A tyrosine set among aspartates marks one loop of the target, the probable Brix domain-containing ribosomal biogenesis protein from Methanobacteriaceae. Beside that acidic loop lie strands bearing arginines and more aromatic rings.

The target sequence is: MLISTSRKPSQKTRTFCKNFSHAFGFDYTNRGKSSLRDLLIKATQLGHDSLVLVYQIKGNPSKLTFYDLEANEKLALLVSVNTTNERLHIKPEDLKIRSSVKELDILAEVLAIEITKQPQDSNYIRISYADYDDDKNFAIIYFVNKKGEQIDFQINVKKIVEN

The starting minibinder, 85 residues long, is: MTLRQYVKVMRPIMAPVEPPLFNKLEDAVSDLSRILRARKAKRRSEEGVSPEEEAEFERLIAERERRIAEYSRRGIAARLRALAQ

Predicted structure:
Amino acid sequence: MLISTSRKPSQKTRTFCKNFSHAFGFDYTNRGKSSLRDLLIKATQLGHDSLVLVYQIKGNPSKLTFYDLEANEKLALLVSVNTTNERLHIKPEDLKIRSSVKELDILAEVLAIEITKQPQDSNYIRISYADYDDDKNFAIIYFVNKKGEQIDFQINVKKIVEN
Amino acid sequence: MTLRQYVKVMRPIMAPVEPPLFNKLEDAVSDLSRILRARKAKRRSEEGVSPEEEAEFERLIAERERRIAEYSRRGIAARLRALAQ
């Protein structure tokens, strides 16, 4: 998957894209003056099957929009994020998803990452329901690194955008 | 302590010694969060929650709380046995 942004990304958006790139093993490219079409051509040239765009509101990553190479929008998520400047200690090639949120099973398909119900020691993605008193988020996407630690890089899902 | 904070506390205790049991704890906590959110949403709706629906919510919540307590107890016991070696 290729990662890019809306134009003029904030520092928090750049840090989030770095976290996203390192955690999943995806490639990042600056948006610059590129159109959606230009980015999809670049994804194809790099051997990727898909593209994600990170949009921001007031400098905060707020929407993830996933495209196939035919420019079809496969998924859009309204989000908030926690970022880190620390080393992640994630092995991207070994990542699997432990999800208890059926509504987000489509995300595993879009990311091309296997969902497992089997016990997993470490180095995995957890998708769980948010705490019931969280009025903003319904689900949380976080990582357990190869050291068995939950890292600060996290995606809080507010809504799956219908369409 | 929130349910998410509880999972964070229990991970270093249980996951190194009983990964499958910790996964059950994680899943039970996530499901409890779902049930509590569903009840909150239903209470806020125009229809509200009937006495039968309240009883069913309480049954589901109590079941998840019992599972979480059992998995926690077994996980702590397994951790203590591992430390004694």

All structures and outcomes here are a model's predictions, not laboratory measurements. Each candidate is built on, and compared with, the best design so far, called the template. Residues numbered 98 or higher belong to the target, and the others named here belong to the binder.

What does Leu3Arg + Arg4Lys do at the start of the binder's first helix? Predicted affinity decreases. Arg3 only grazes Asp131 and Tyr132. Lys4 keeps the old arginine's hydrogen bonds but stops resting against Asp131, and Thr2 loses its hydrogen bond to that aspartate. A looser hold on Asp131 may be the cost.

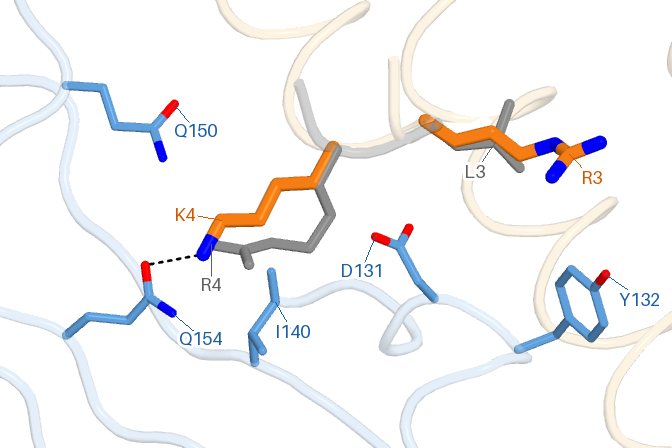
Leu3Arg + Arg4Lys near target Asp131, Tyr132 and Ile140, with old side chains gray, new ones orange and target residues blue. Only one of the repeated predictions is pictured each time, with dashes for its possible hydrogen bonds; a bond that most other predictions lack is treated as absent in the text.

How about Thr2Ser + Arg74Gln? Predicted affinity is essentially unchanged, so the template stays. Serine, in the opening loop, retains a hydroxyl and the hydrogen bond to Asp131. Position 74, in the third helix, has no lasting target contact either way.

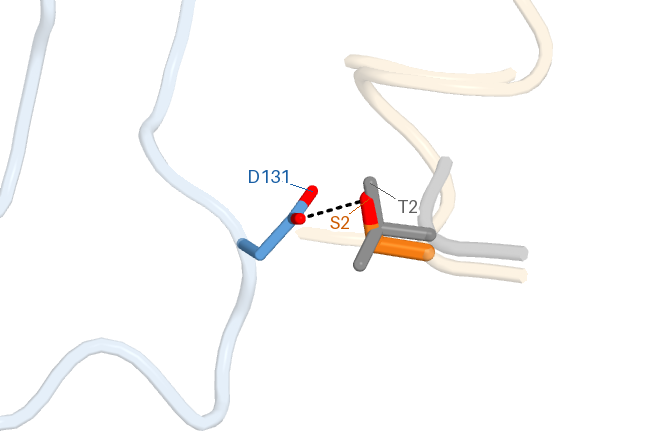
Thr2Ser beside target Asp131.

What follows from Ser33Asn + Leu36Ile in the second helix? Predicted affinity increases, and this candidate becomes the template. Where serine only skimmed the acidic loop, Asn33 settles against Ala130 and Asp131, hydrogen-bonding to Asp131 and the Tyr132 backbone. Leu3 also gains contacts with the loop. Ile36 leans on Tyr132 as leucine did, so the longer reach of the amide is the likelier contributor, though neither swap is tested alone.

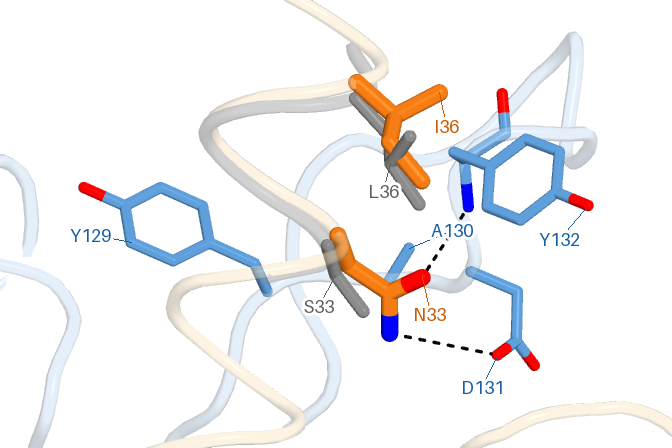
Ser33Asn + Leu36Ile with target Tyr129, Ala130, Asp131 and Tyr132.

Where does Asn23His + Asn33Ala lead? To a large decrease in predicted affinity. His23, earlier in the second helix, adds contacts with Pro119, Gln120 and Tyr124, but Ala33 hardly reaches the loop and has no side-chain group for hydrogen bonding. Thr2 and Leu3 lose contacts with Asp131 too. The losses at the loop seem to outweigh the gains.

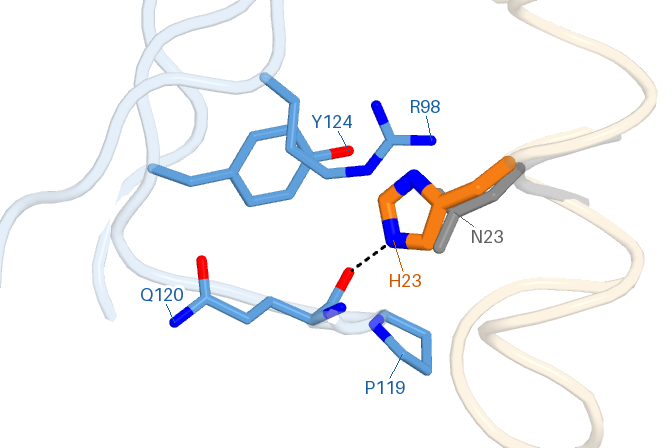
Asn23His among target Arg98, Pro119, Gln120 and Tyr124.

What is the effect of Leu3Phe + Arg11Gln in the first helix? Predicted affinity holds about level, and the template is retained. Phe3 makes the same contacts as leucine. Gln11 trades Tyr142 and Val144 for a hydrogen bond to the Gly148 backbone, while Arg4 picks up bonds to Ser128 and Tyr142, perhaps compensating.

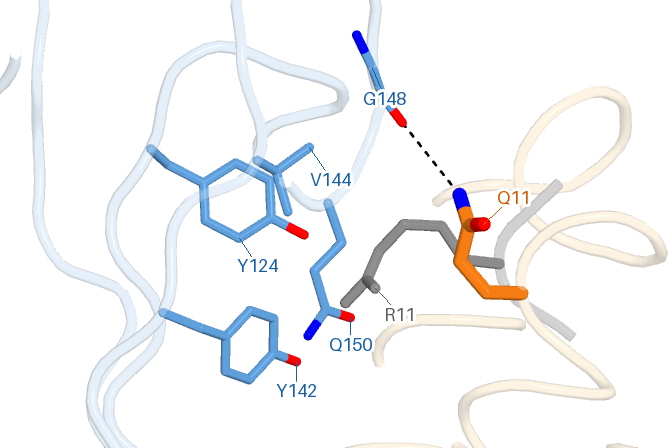
Arg11Gln near target Tyr142, Val144 and Gly148.

How does Arg4Trp + Glu26His fare? Predicted affinity decreases sharply. Both new rings lie against Tyr142, but position 26, in the second helix, gives up its salt bridge to Arg98, and Asn33 loses its bond to Asp131. A mostly neutral histidine probably suits this positive patch less than an acid does, although tryptophan's bulk may also count.

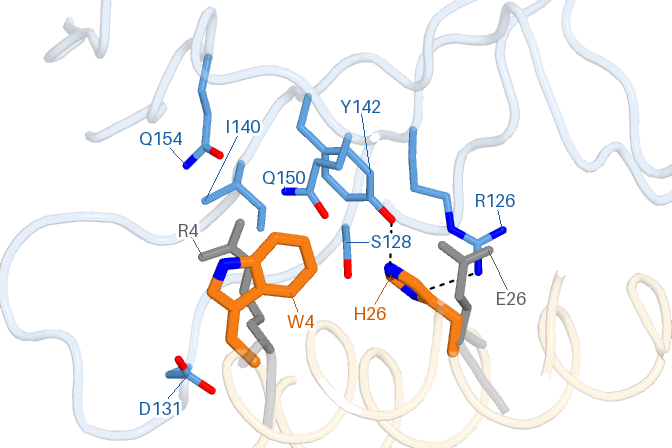
Arg4Trp + Glu26His with target Arg126, Asp131, Ile140 and Tyr142.

What if the second helix takes Arg34Met + Arg37Leu? The result is a steep decrease in predicted affinity. Contacts with Tyr129 and Tyr132 survive, but Arg37 had also been hydrogen-bonding to the backbones of Ala130, Asp131, Asp134 and Asn137. Leucine's side chain cannot donate to backbone carbonyls, which plausibly explains much of the drop.

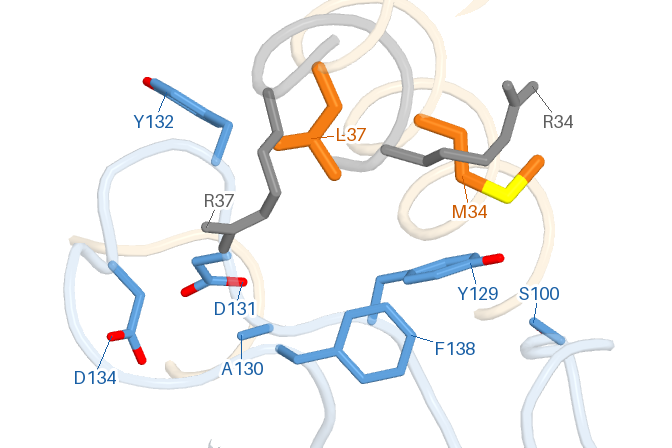
Arg34Met + Arg37Leu facing target Tyr129, Asp131, Tyr132 and Asp134.

What comes of Arg4Gln + Glu26Asp? Predicted affinity increases, and both swaps enter the template. Gln4 stays against Asp131 and Ile140 and adds hydrogen bonds to Ser128 and the Tyr129 backbone. Asp26 drops glutamate's bond to Tyr142 but forms salt bridges with Arg126 as well as Arg98, and Ser30 gains a bond to Ser128. Shorter polar side chains appear to fit these strands better, though the credit cannot be divided between them.

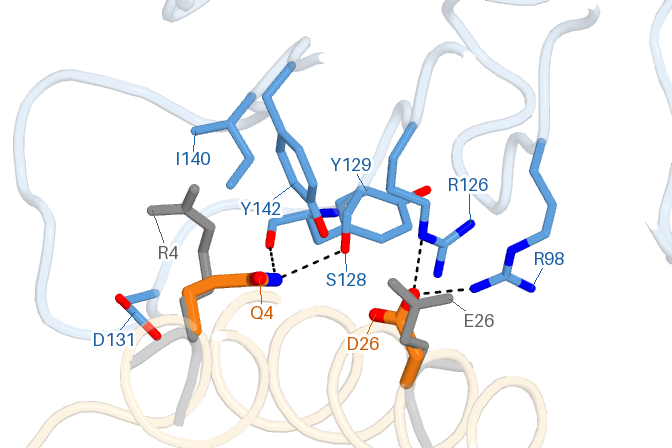
Arg4Gln + Glu26Asp with target Arg98, Arg126, Ser128 and Tyr129.

How does this template respond to Asn23Arg + Asn33Asp? Its predicted affinity decreases. Arg23 finds a salt bridge with Asp121, and Asp33 preserves asparagine's contacts, but it also brings a negative charge close to Asp131. Repulsion from the acidic loop is a reasonable suspect.

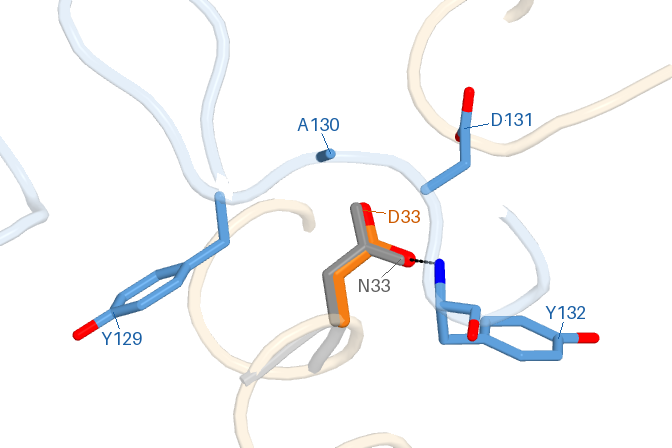
Asn33Asp beside target Ala130, Asp131 and Tyr132.

What about Val7Met + Phe22Tyr, at the interface's edge in the first and second helices? Predicted affinity decreases. Met7 loses valine's faint contact with Tyr142, and Tyr22 merely brushes Tyr124 and Tyr142. These contacts explain little, though Gln4's lost bonds to Ser128 and Tyr129 suggest an indirect effect.

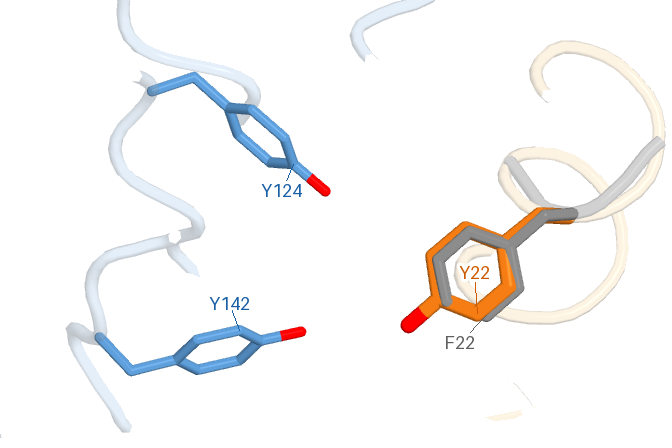
Phe22Tyr near target Tyr124 and Tyr142.

Which way does Asn23Glu + Asp26Glu move things? Toward decreased predicted affinity. Glu23 remains against Arg98 and reaches Pro119, without forming a salt bridge. Glu26 regains the Tyr142 bond but loses the salt bridge to Arg126, and Arg11 sheds contacts with Tyr142, Val144 and Gln150. Placing a charge well may matter more than adding one.

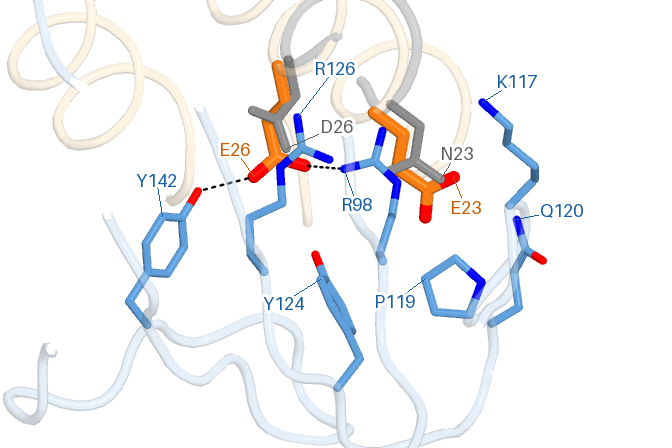
Asn23Glu + Asp26Glu with target Arg98, Pro119, Arg126 and Tyr142.

What happens with Asn33Trp + Arg34Phe? Predicted affinity decreases by a wide margin. Trp33 lies against Tyr129 and Tyr132 and bonds to the backbone of Ala130 instead of Tyr132, while Phe34 scarcely meets Tyr129, where arginine had rested. Arg37 loses its bond to the Asp131 backbone, so the rings may be disturbing the fit around the loop.

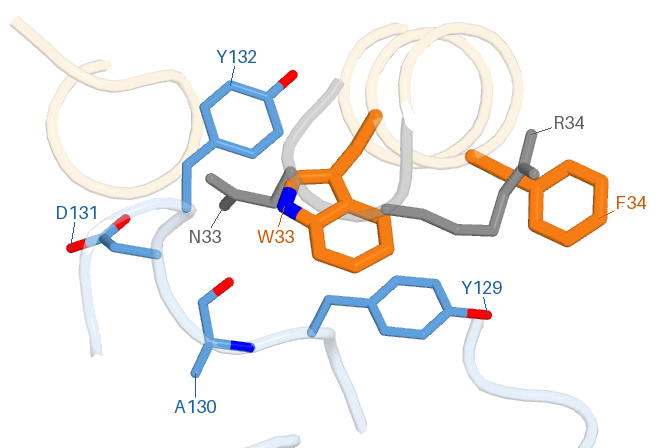
Asn33Trp + Arg34Phe by target Tyr129, Ala130 and Tyr132.

And Val7Leu + Ser30Lys? A large decrease in predicted affinity follows. Leu7 makes no stable target contact. Ser30, in the second helix, had bonded to Ser100, Ser128 and the Tyr129 backbone. Lysine exchanges those bonds for one to Tyr142 and puts its positive charge near Arg126, while Gln4 also loses bonds. Both size and charge probably count against it.

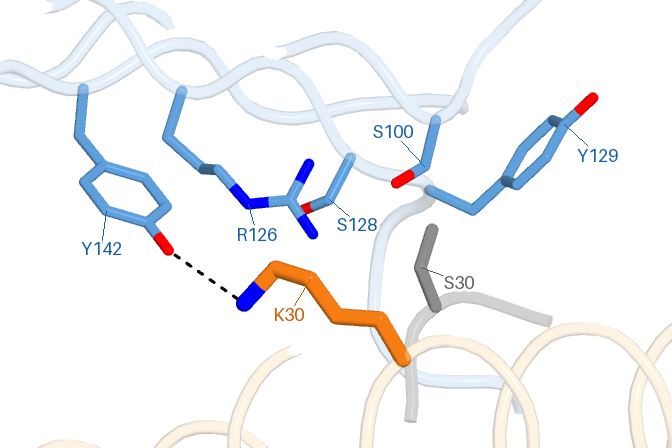
Ser30Lys among target Ser100, Arg126, Ser128 and Tyr142.

What does Phe22Ile + Arg37Pro bring? Predicted affinity decreases. Ile22 loses a marginal contact with Tyr124. Pro37 still touches Tyr132 but, like leucine, forfeits arginine's bonds to the loop backbone, and proline can also strain a helix. The contacts do not show why this drop is milder than that of the Leu37 candidate.

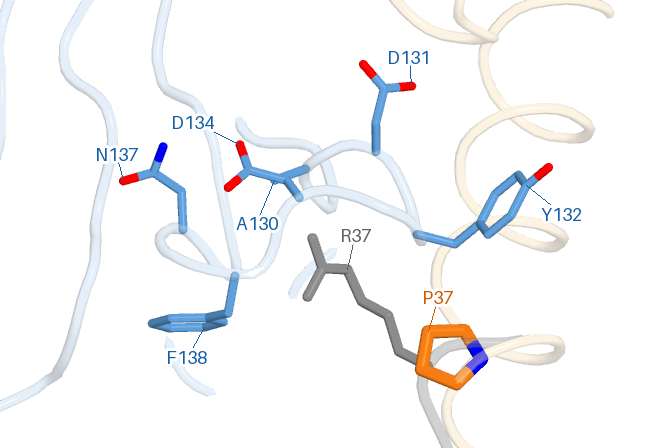
Arg37Pro facing target Ala130, Asp131, Tyr132, Asp134 and Asn137.

How does Asp26Glu + Arg34Ile turn out? Predicted affinity decreases greatly. Glu26 bonds to Tyr124 and Tyr142 but again lacks the Arg126 salt bridge, and Gln4 loses its bonds to Ser128 and Tyr129. Ile34 keeps contact with Tyr129, yet every candidate replacing Arg34 suffers heavily, so either swap could contribute.

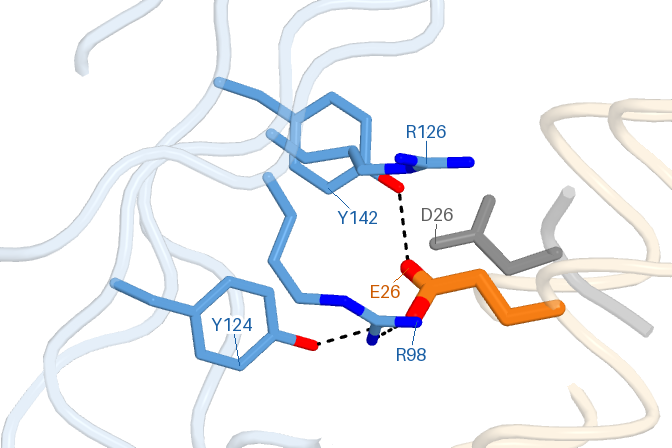
Asp26Glu with target Arg98, Tyr124, Arg126 and Tyr142.

The best design overall carries Arg4Gln + Glu26Asp + Ser33Asn + Leu36Ile. Its predicted affinity is far above that of the starting design, and its interface is modelled with confidence.

Its sequence is: MTLQQYVKVMRPIMAPVEPPLFNKLDDAVSDLNRIIRARKAKRRSEEGVSPEEEAEFERLIAERERRIAEYSRRGIAARLRALAQ

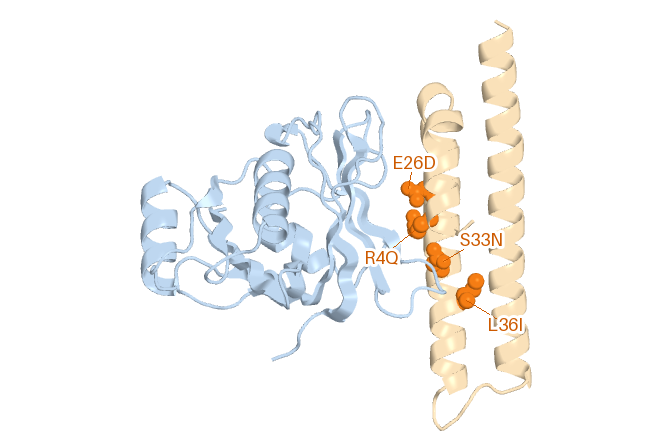
The whole final complex, with the target pale blue, the binder pale orange and side chains that differ from the start as orange spheres.

At the target's acidic loop, the predictions favor side chains that hydrogen-bond to backbone: a neutral amide at binder position 33 and arginine at 37. Around them, a hydroxyl at 2 meets Asp131, hydrophobic residues at 3 and 36 rest on Tyr132, Arg34 lies against Tyr129, and Lys40 pairs with Asp135. Across the strands, they favor glutamine at 4, a small serine at 30, and aspartates at 26 and 27 to engage both Arg98 and Arg126.

Since the swaps come in pairs, preferences at single positions remain inferences. With that caution, the predictions argue against an acid at 33 or a long base at 30, where each meets a like charge, and against lengthening the acid at 26 or putting hydrophobic residues at 33, 34 or 37.